# Nanobody substitutions against a Microbacterium colicin D immunity protein domain-containing protein

Target sequence: MSDSVSAYNASLVAEIACQYDRRGSGEADLVEFESFVASRVGLFERDGSGVRDATSALVAELEHIRYTSDIEHQEIARAVDGYLVTFARPQTRNGRETALR

Starting nanobody (VHH), numbered sequentially: QVQLQESGGGLVQAGGSLRLSCAASGNISNFLSMGWYRQAPGKEREFVAGIFYNGFTFYADSVKGRFTISRDNAKNTVYLQMNSLKPEDTAVYYCAVDKYSDDDTSEIDEYWGQGTQVTVSS

Folding the sequences together gives this model.
Amino acid sequence: MSDSVSAYNASLVAEIACQYDRRGSGEADLVEFESFVASRVGLFERDGSGVRDATSALVAELEHIRYTSDIEHQEIARAVDGYLVTFARPQTRNGRETALR
Amino acid sequence: QVQLQESGGGLVQAGGSLRLSCAASGNISNFLSMGWYRQAPGKEREFVAGIFYNGFTFYADSVKGRFTISRDNAKNTVYLQMNSLKPEDTAVYYCAVDKYSDDDTSEIDEYWGQGTQVTVSS
């Protein structure tokens, strides 16, 4: 994905990944993570990758999960993993690694 | 485990339309995302469009408003409707699926199709 996510936007995705890895398991920690991601949506630039819209969609999905009758870690993980695998992945999809080139 | 088969590519004049299909065989009940990527001659493969497990869609800016990704509600097939095609859309289009491994849900497996050629003449 050599021109998919700009270096600036990639750093924002990395911050989200890092915050996700550091989160606790409680309901308060989910709200804190959702708030963190929400605060970053407006910082994304339109770089051609669609990451800004996808980040907004992640916030909406986390909010939806929080308002269901049960908070399930598997649903949260699935939402975040789908986002991260799409936008935080190195460029192995084209058969070349381009993250540092 | 999962095999992907693209179809629907071909030759079309600028301004025309094509619809690509990607049929998945095997178990994708635990997929995370499905999507389309493309590679033009002499260029790196690039993201085109994706759909998350919950139905949210997202697009590369170069195709937003012209391309639409959708998924059959019965499962296992994703489509890319390509309208207002331009010569710069010429590429091999690949379908990809990311899913949790059947053996270990802490692992994510990646599957790719063989690709389908789209050629847009001016």

All structures and binding outcomes were predicted by computation, not measured.

## Tyr53Gln/Tyr100Val

Binder Tyr53 (CDR2) hydrogen-bonded to target Glu61 and lay against Arg78 and Ala79. Binder Tyr100 (CDR3) hydrogen-bonded to target Asp81 and the backbone of Ala77 and Arg78. After both substitutions, the binder was predicted to bind more loosely. The mutant could not be placed reliably, and neither change could be blamed alone.

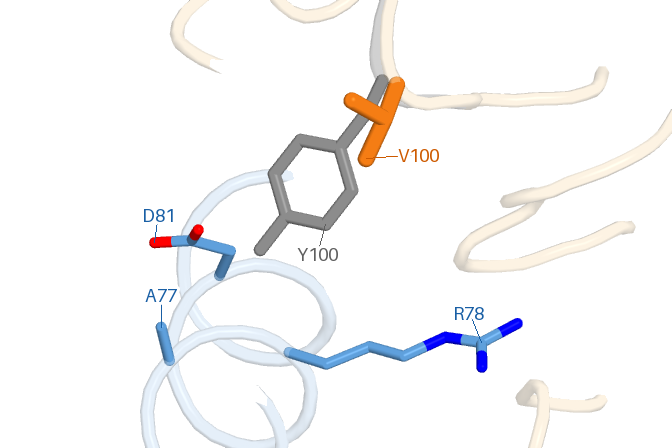
Tyr100Val overlaid on the earlier pose, with the old side chain gray, the new one orange, and target Ala77, Arg78 and Asp81 blue. The close-ups each come from a single predicted structure, whose polar contacts are dashed; the description keeps to bonds found in a majority of the models.

## Glu107Arg

Binder Glu107 (CDR3) had no lasting target contact. The computed effect of reversing its charge was neutral, plausibly because it contributed little, though the mutant's pose was uncertain. The starting design remained the current lead.

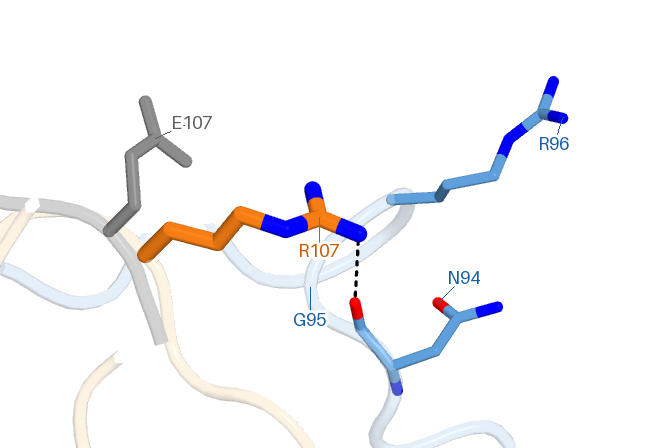
Glu107Arg with target Asn94, Gly95 and Arg96.

## Ala96Glu/Tyr100Asn

In CDR3, Ala96 grazed target Arg93, while Tyr100 rested on and hydrogen-bonded to target Arg78 and Asp81. Carrying both substitutions, the modelled complex appeared less stable than the current lead. No dependable pose emerged. Losing the tyrosine ring may have mattered, but was not tested separately.

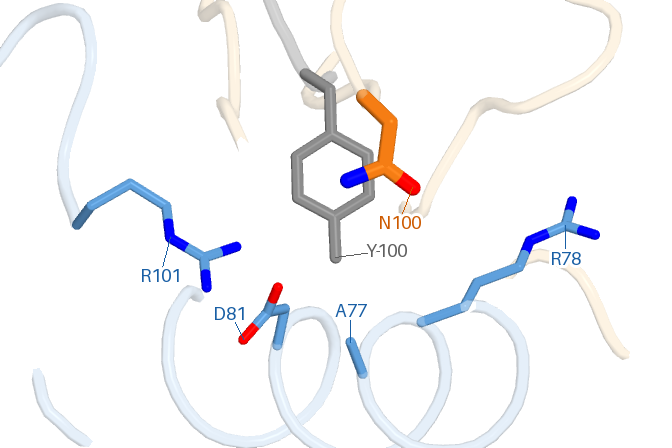
Tyr100Asn with target Ala77, Arg78, Asp81 and Arg101.

## Tyr53Asp

Binder Tyr53 spanned target Glu61, Arg78 and Ala79. Putting aspartate there was expected to weaken binding. The pose was unresolved, although a carboxylate near target Glu61 could have been repelled.

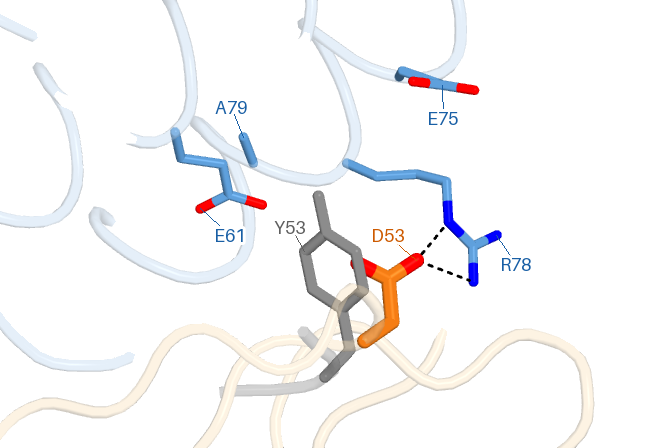
Tyr53Asp with target Glu61, Glu75, Arg78 and Ala79.

## Tyr53Pro

Proline replaced the same tyrosine, a hydrogen-bond partner of target Glu61. After this substitution, the binder was predicted to bind far more tightly, and it became the current lead.

Pro53 sat against target Arg78 in a shifted pose. Binder Phe52, Asn54 and Phe56 gained contacts with target Ala57, His64 and Ala60, respectively, while binder Asp98 lost its salt bridge to target Arg93. Proline's restricted backbone may have shaped CDR2 to fit the helical surface.

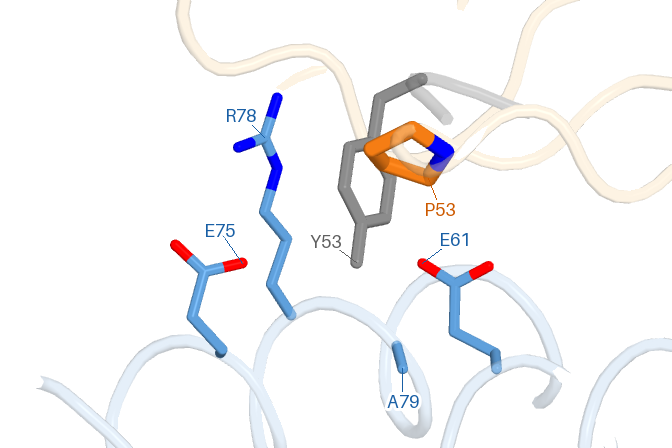
Tyr53Pro with target Glu61, Glu75, Arg78 and Ala79.

## Phe31Ile

Binder Phe31 (CDR1) made a backbone hydrogen bond to target Arg78. The predicted effect of isoleucine was strongly detrimental. Ile31 only brushed that arginine, which also lost its hydrogen bond with binder Ser29 and its packing with Pro53. A β-branched residue may have disturbed the loop in this setting.

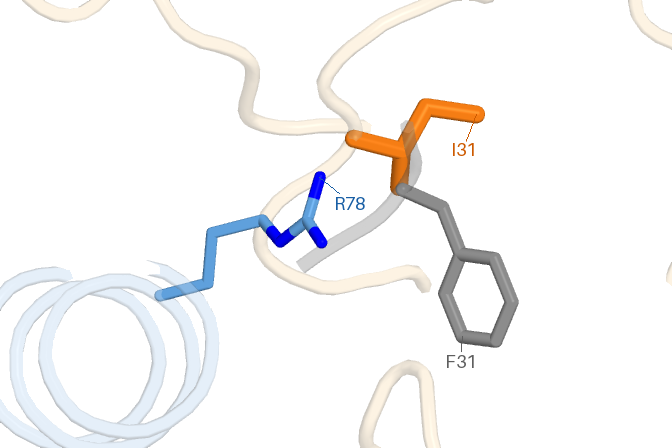
Phe31Ile with target Arg78.

## Leu32Ala

Binder Leu32 (CDR1) lay across target Arg78 and Asp81. With alanine there, the modelled complex appeared much less stable than the current lead. Ala32 reached only Asp81, and binder Phe58 and Tyr59 lost contacts with target Asp53. New hydrogen bonds to target Thr86 and Gly48 apparently could not replace the lost packing.

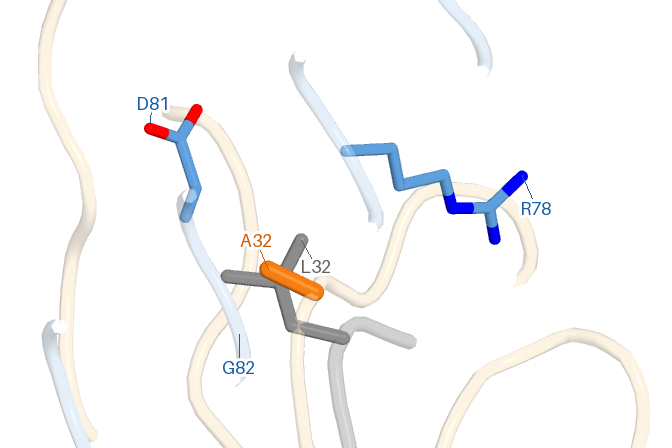
Leu32Ala with target Arg78, Asp81 and Gly82.

## Ile108Val

Binder Ile108 (CDR3) leaned on target Val85. Shortening it to valine was expected to make binding weaker. That contact survived, but the pose moved, separating binder Phe58 from target Ala57 and costing binder Lys64 its packing against target Asp53. The extra carbon may have helped set the binder's orientation.

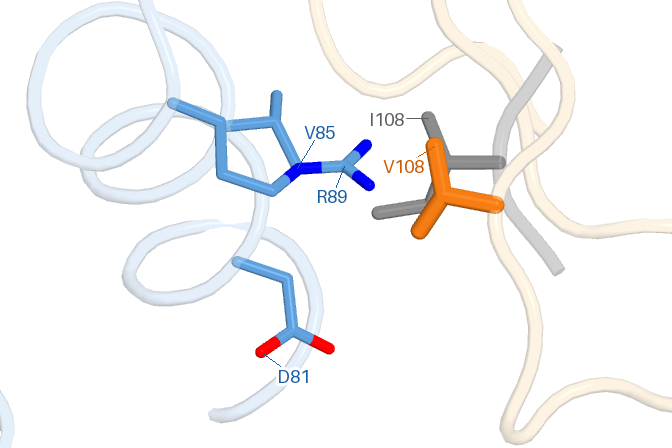
Ile108Val with target Asp81, Val85 and Arg89.

## Phe31Tyr

Binder Phe31, whose backbone held target Arg78, received a ring hydroxyl. Afterwards, the binder was predicted to bind more loosely. The backbone bond persisted, but binder Phe58 lost target Ala57, and binder Tyr59 lost its bond to target Asp53. Local contacts did not explain these distant changes.

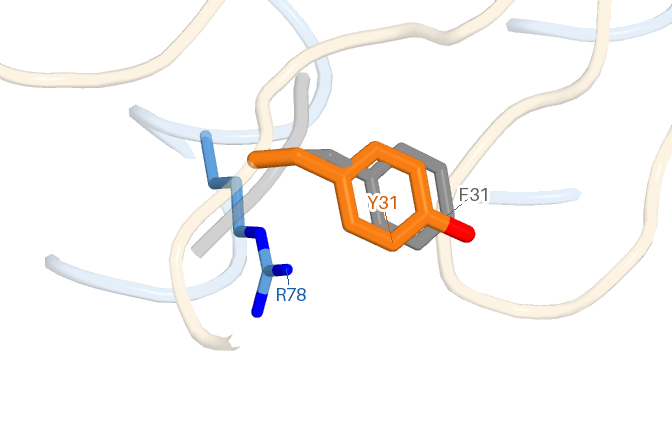
Phe31Tyr with target Arg78.

## Tyr59Leu

The backbone of binder Tyr59 (CDR2) hydrogen-bonded to target Asp53. The computed effect of leucine was severely detrimental. Leu59 merely skimmed target Ser49 and Gly50, and neighbouring Phe58 came away from target Asp53 and Ala57. The tyrosine ring probably supported this stretch of backbone.

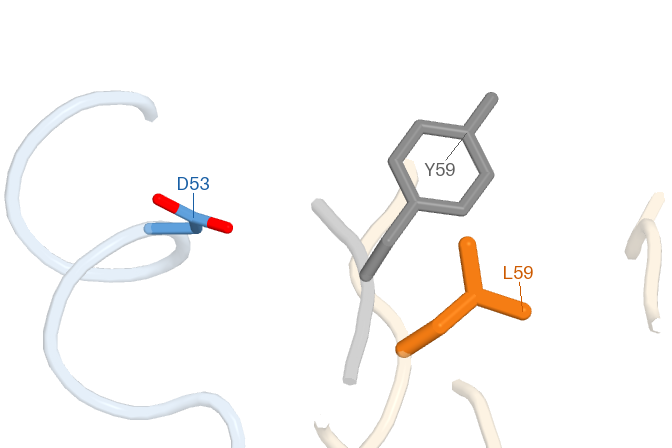
Tyr59Leu with target Asp53.

## Asn54Ser

Binder Asn54 (CDR2) hydrogen-bonded to target Glu61 through both backbone and side chain, and touched His64. Carrying serine, the predicted complex appeared less stable than the current lead. Ser54 kept a side-chain bond to Glu61 but lost the backbone bond and the His64 contact, perhaps through its shorter reach.

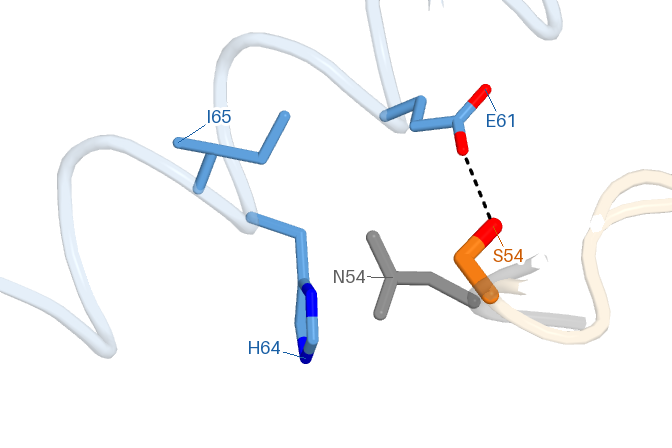
Asn54Ser with target Glu61, His64 and Ile65.

## Ser33Val/Asp98Pro

Binder Ser33 (CDR1) scarcely reached target Gly82 and Thr86, while binder Asp98 (CDR3) rested on target Val85. Adding both substitutions was expected to tighten binding, and the mutant became the current lead.

The pose shifted, with both new residues against target Gly82 and Val33 also against Ala79. Binder Phe52 exchanged target Tyr83 for Leu58 and Ala79. Compact nonpolar side chains may have suited the helix surface left open by glycine, though their separate contributions were unknown.

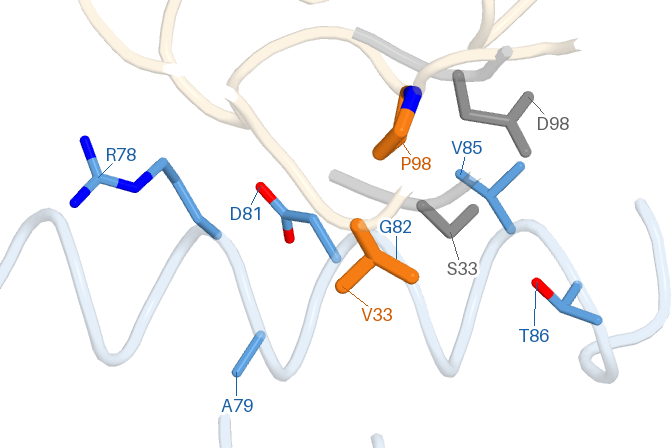
Ser33Val/Asp98Pro with target Ala79, Gly82, Val85 and Thr86.

## Thr57Lys

Binder Thr57 (CDR2) made only glancing contact with target Ala57. With lysine there, the binder was predicted to bind as before, and the substitution was not kept. Lys57 stayed equally peripheral, which probably explained the tolerance, although binder Thr105 picked up target Ala77.

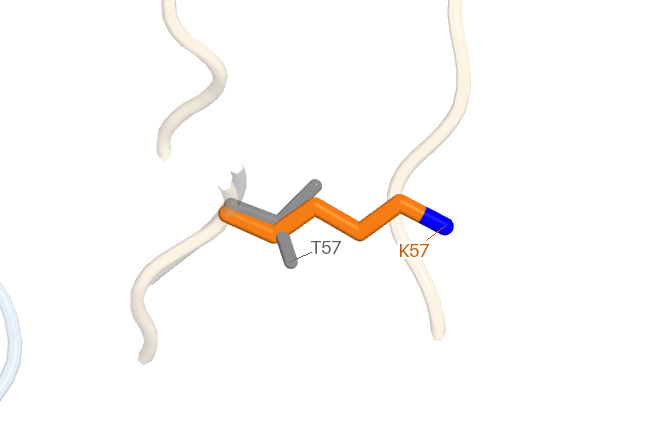
Thr57Lys, with no target residue near enough to draw.

## Pro53Leu

In the current lead, binder Pro53 only grazed target Glu61. The predicted effect of leucine was detrimental. Contacts were essentially unchanged and offered no explanation, consistent with proline acting through loop shape.

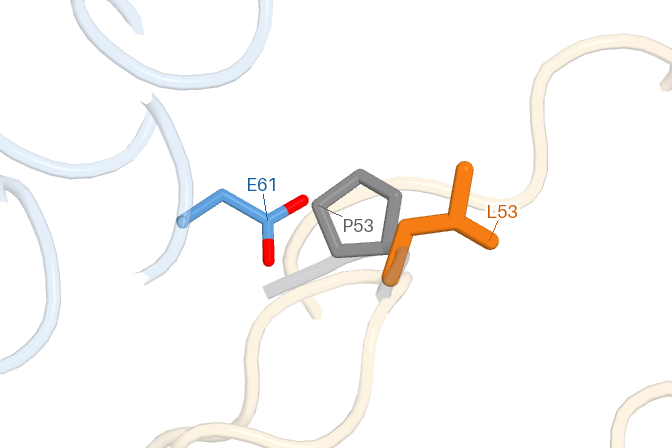
Pro53Leu with target Glu61.

## Asp109Ile

Binder Asp109 (CDR3) lightly touched target Val85 and Arg93. Carrying isoleucine, the modelled complex appeared more stable than the current lead, which this mutant replaced.

Ile109 itself only brushed target Arg96, but the pose moved. Binder Leu32 gained target Asp81 and Gly82, and binder Pro53 regained target Arg78, while hydrogen bonds to target Thr86 and His64 disappeared. The benefit was probably indirect, through resettling of the loops.

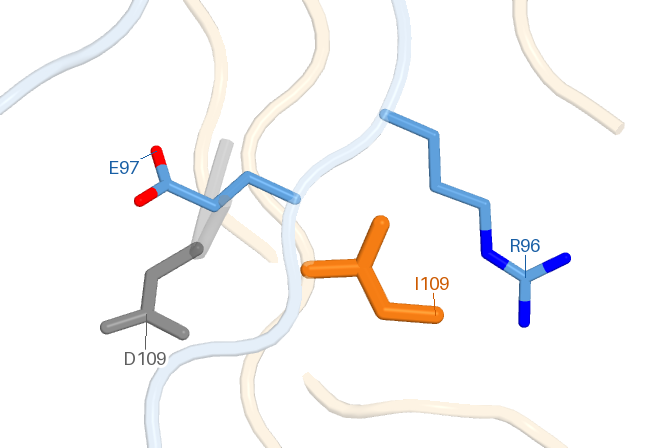
Asp109Ile, with the old binder laid onto the new pose, and target Arg96 and Glu97.

## Phe58Leu

Binder Phe58 (CDR2) nestled among target Asp53, Ala54, Ala57 and Phe87. After the change to leucine, the binder was predicted to bind far more loosely. Leu58 retained only Ala54, and in the shifted pose binder Leu32 and Val33 left target Gly82. Leucine apparently could not cover the patch that the broad aromatic ring had filled.

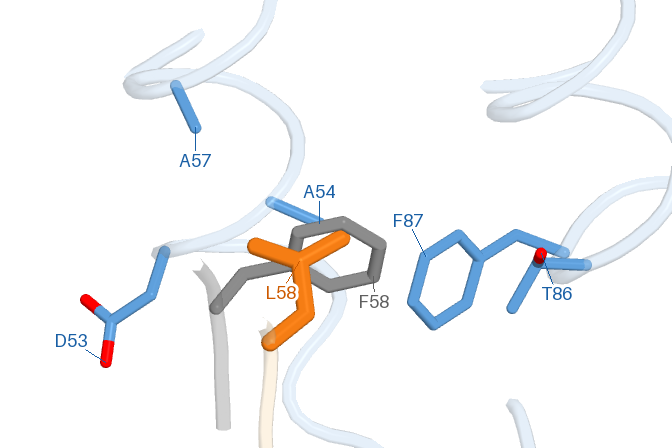
Phe58Leu with target Asp53, Ala54, Ala57 and Phe87.

## Phe31Ile/Glu107Arg

Binder Phe31 still held target Arg78 through its backbone, and binder Glu107 had no steady partner. Adding both substitutions was expected to leave binding about the same, and neither was kept.

Ile31 lost the backbone bond, Pro53 lost its packing against target Arg78, and Arg107 just reached target Asn94. Binder Asn30, however, gained a hydrogen bond to Arg78. That may explain why isoleucine was tolerated here, although both the background and the accompanying substitution differed from the earlier test.

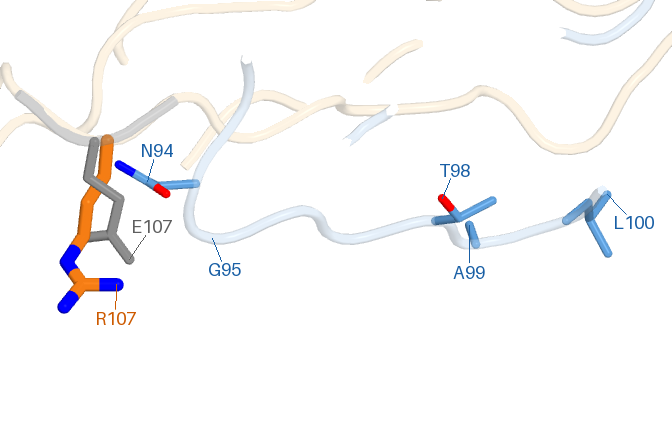
Glu107Arg with target Asn94, Gly95, Thr98 and Ala99.

## Ser33Val/Tyr53Pro/Asp98Pro/Asp109Ile

The best design carried these four substitutions. Its interface was modelled with confidence, and it was predicted to bind far more tightly than the starting nanobody.

Final sequence: QVQLQESGGGLVQAGGSLRLSCAASGNISNFLVMGWYRQAPGKEREFVAGIFPNGFTFYADSVKGRFTISRDNAKNTVYLQMNSLKPEDTAVYYCAVPKYSDDDTSEIIEYWGQGTQVTVSS

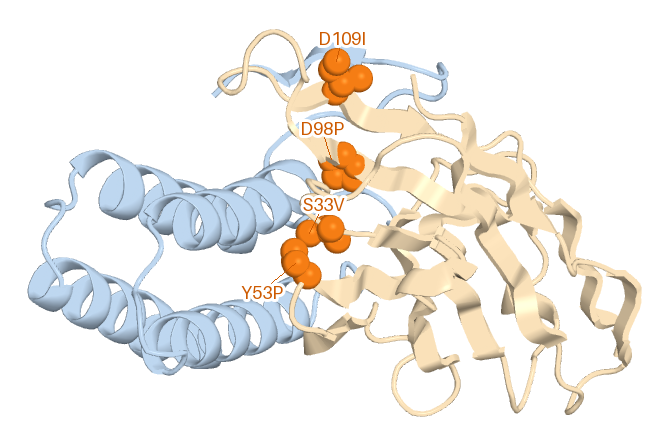
The final complex, with the target pale blue, the binder pale orange and the substituted side chains as orange spheres.

## What the predictions favored

In CDR2, the predictions favored proline at 53, asparagine at 54 against target Glu61 and His64, and aromatic rings at 58 and 59 near target Asp53. Binder Phe52 and Phe56 covered the same helical surface but were never varied.

Along target Arg78 to Val85, they favored nonpolar packing from binder Leu32, Ile108 and the Val33/Pro98 pair, with isoleucine over aspartate at peripheral position 109. Hydrogen bonds came from the CDR1 backbone to target Arg78 and from binder Tyr100 to target Ala77, Arg78 and Asp81.

The predictions argued against the smaller side chains tried at binder positions 32, 54, 58, 59 and 108, against aspartate or leucine at 53, and against replacing Phe31 alone. Positive charge at 57 or 107 brought no predicted gain.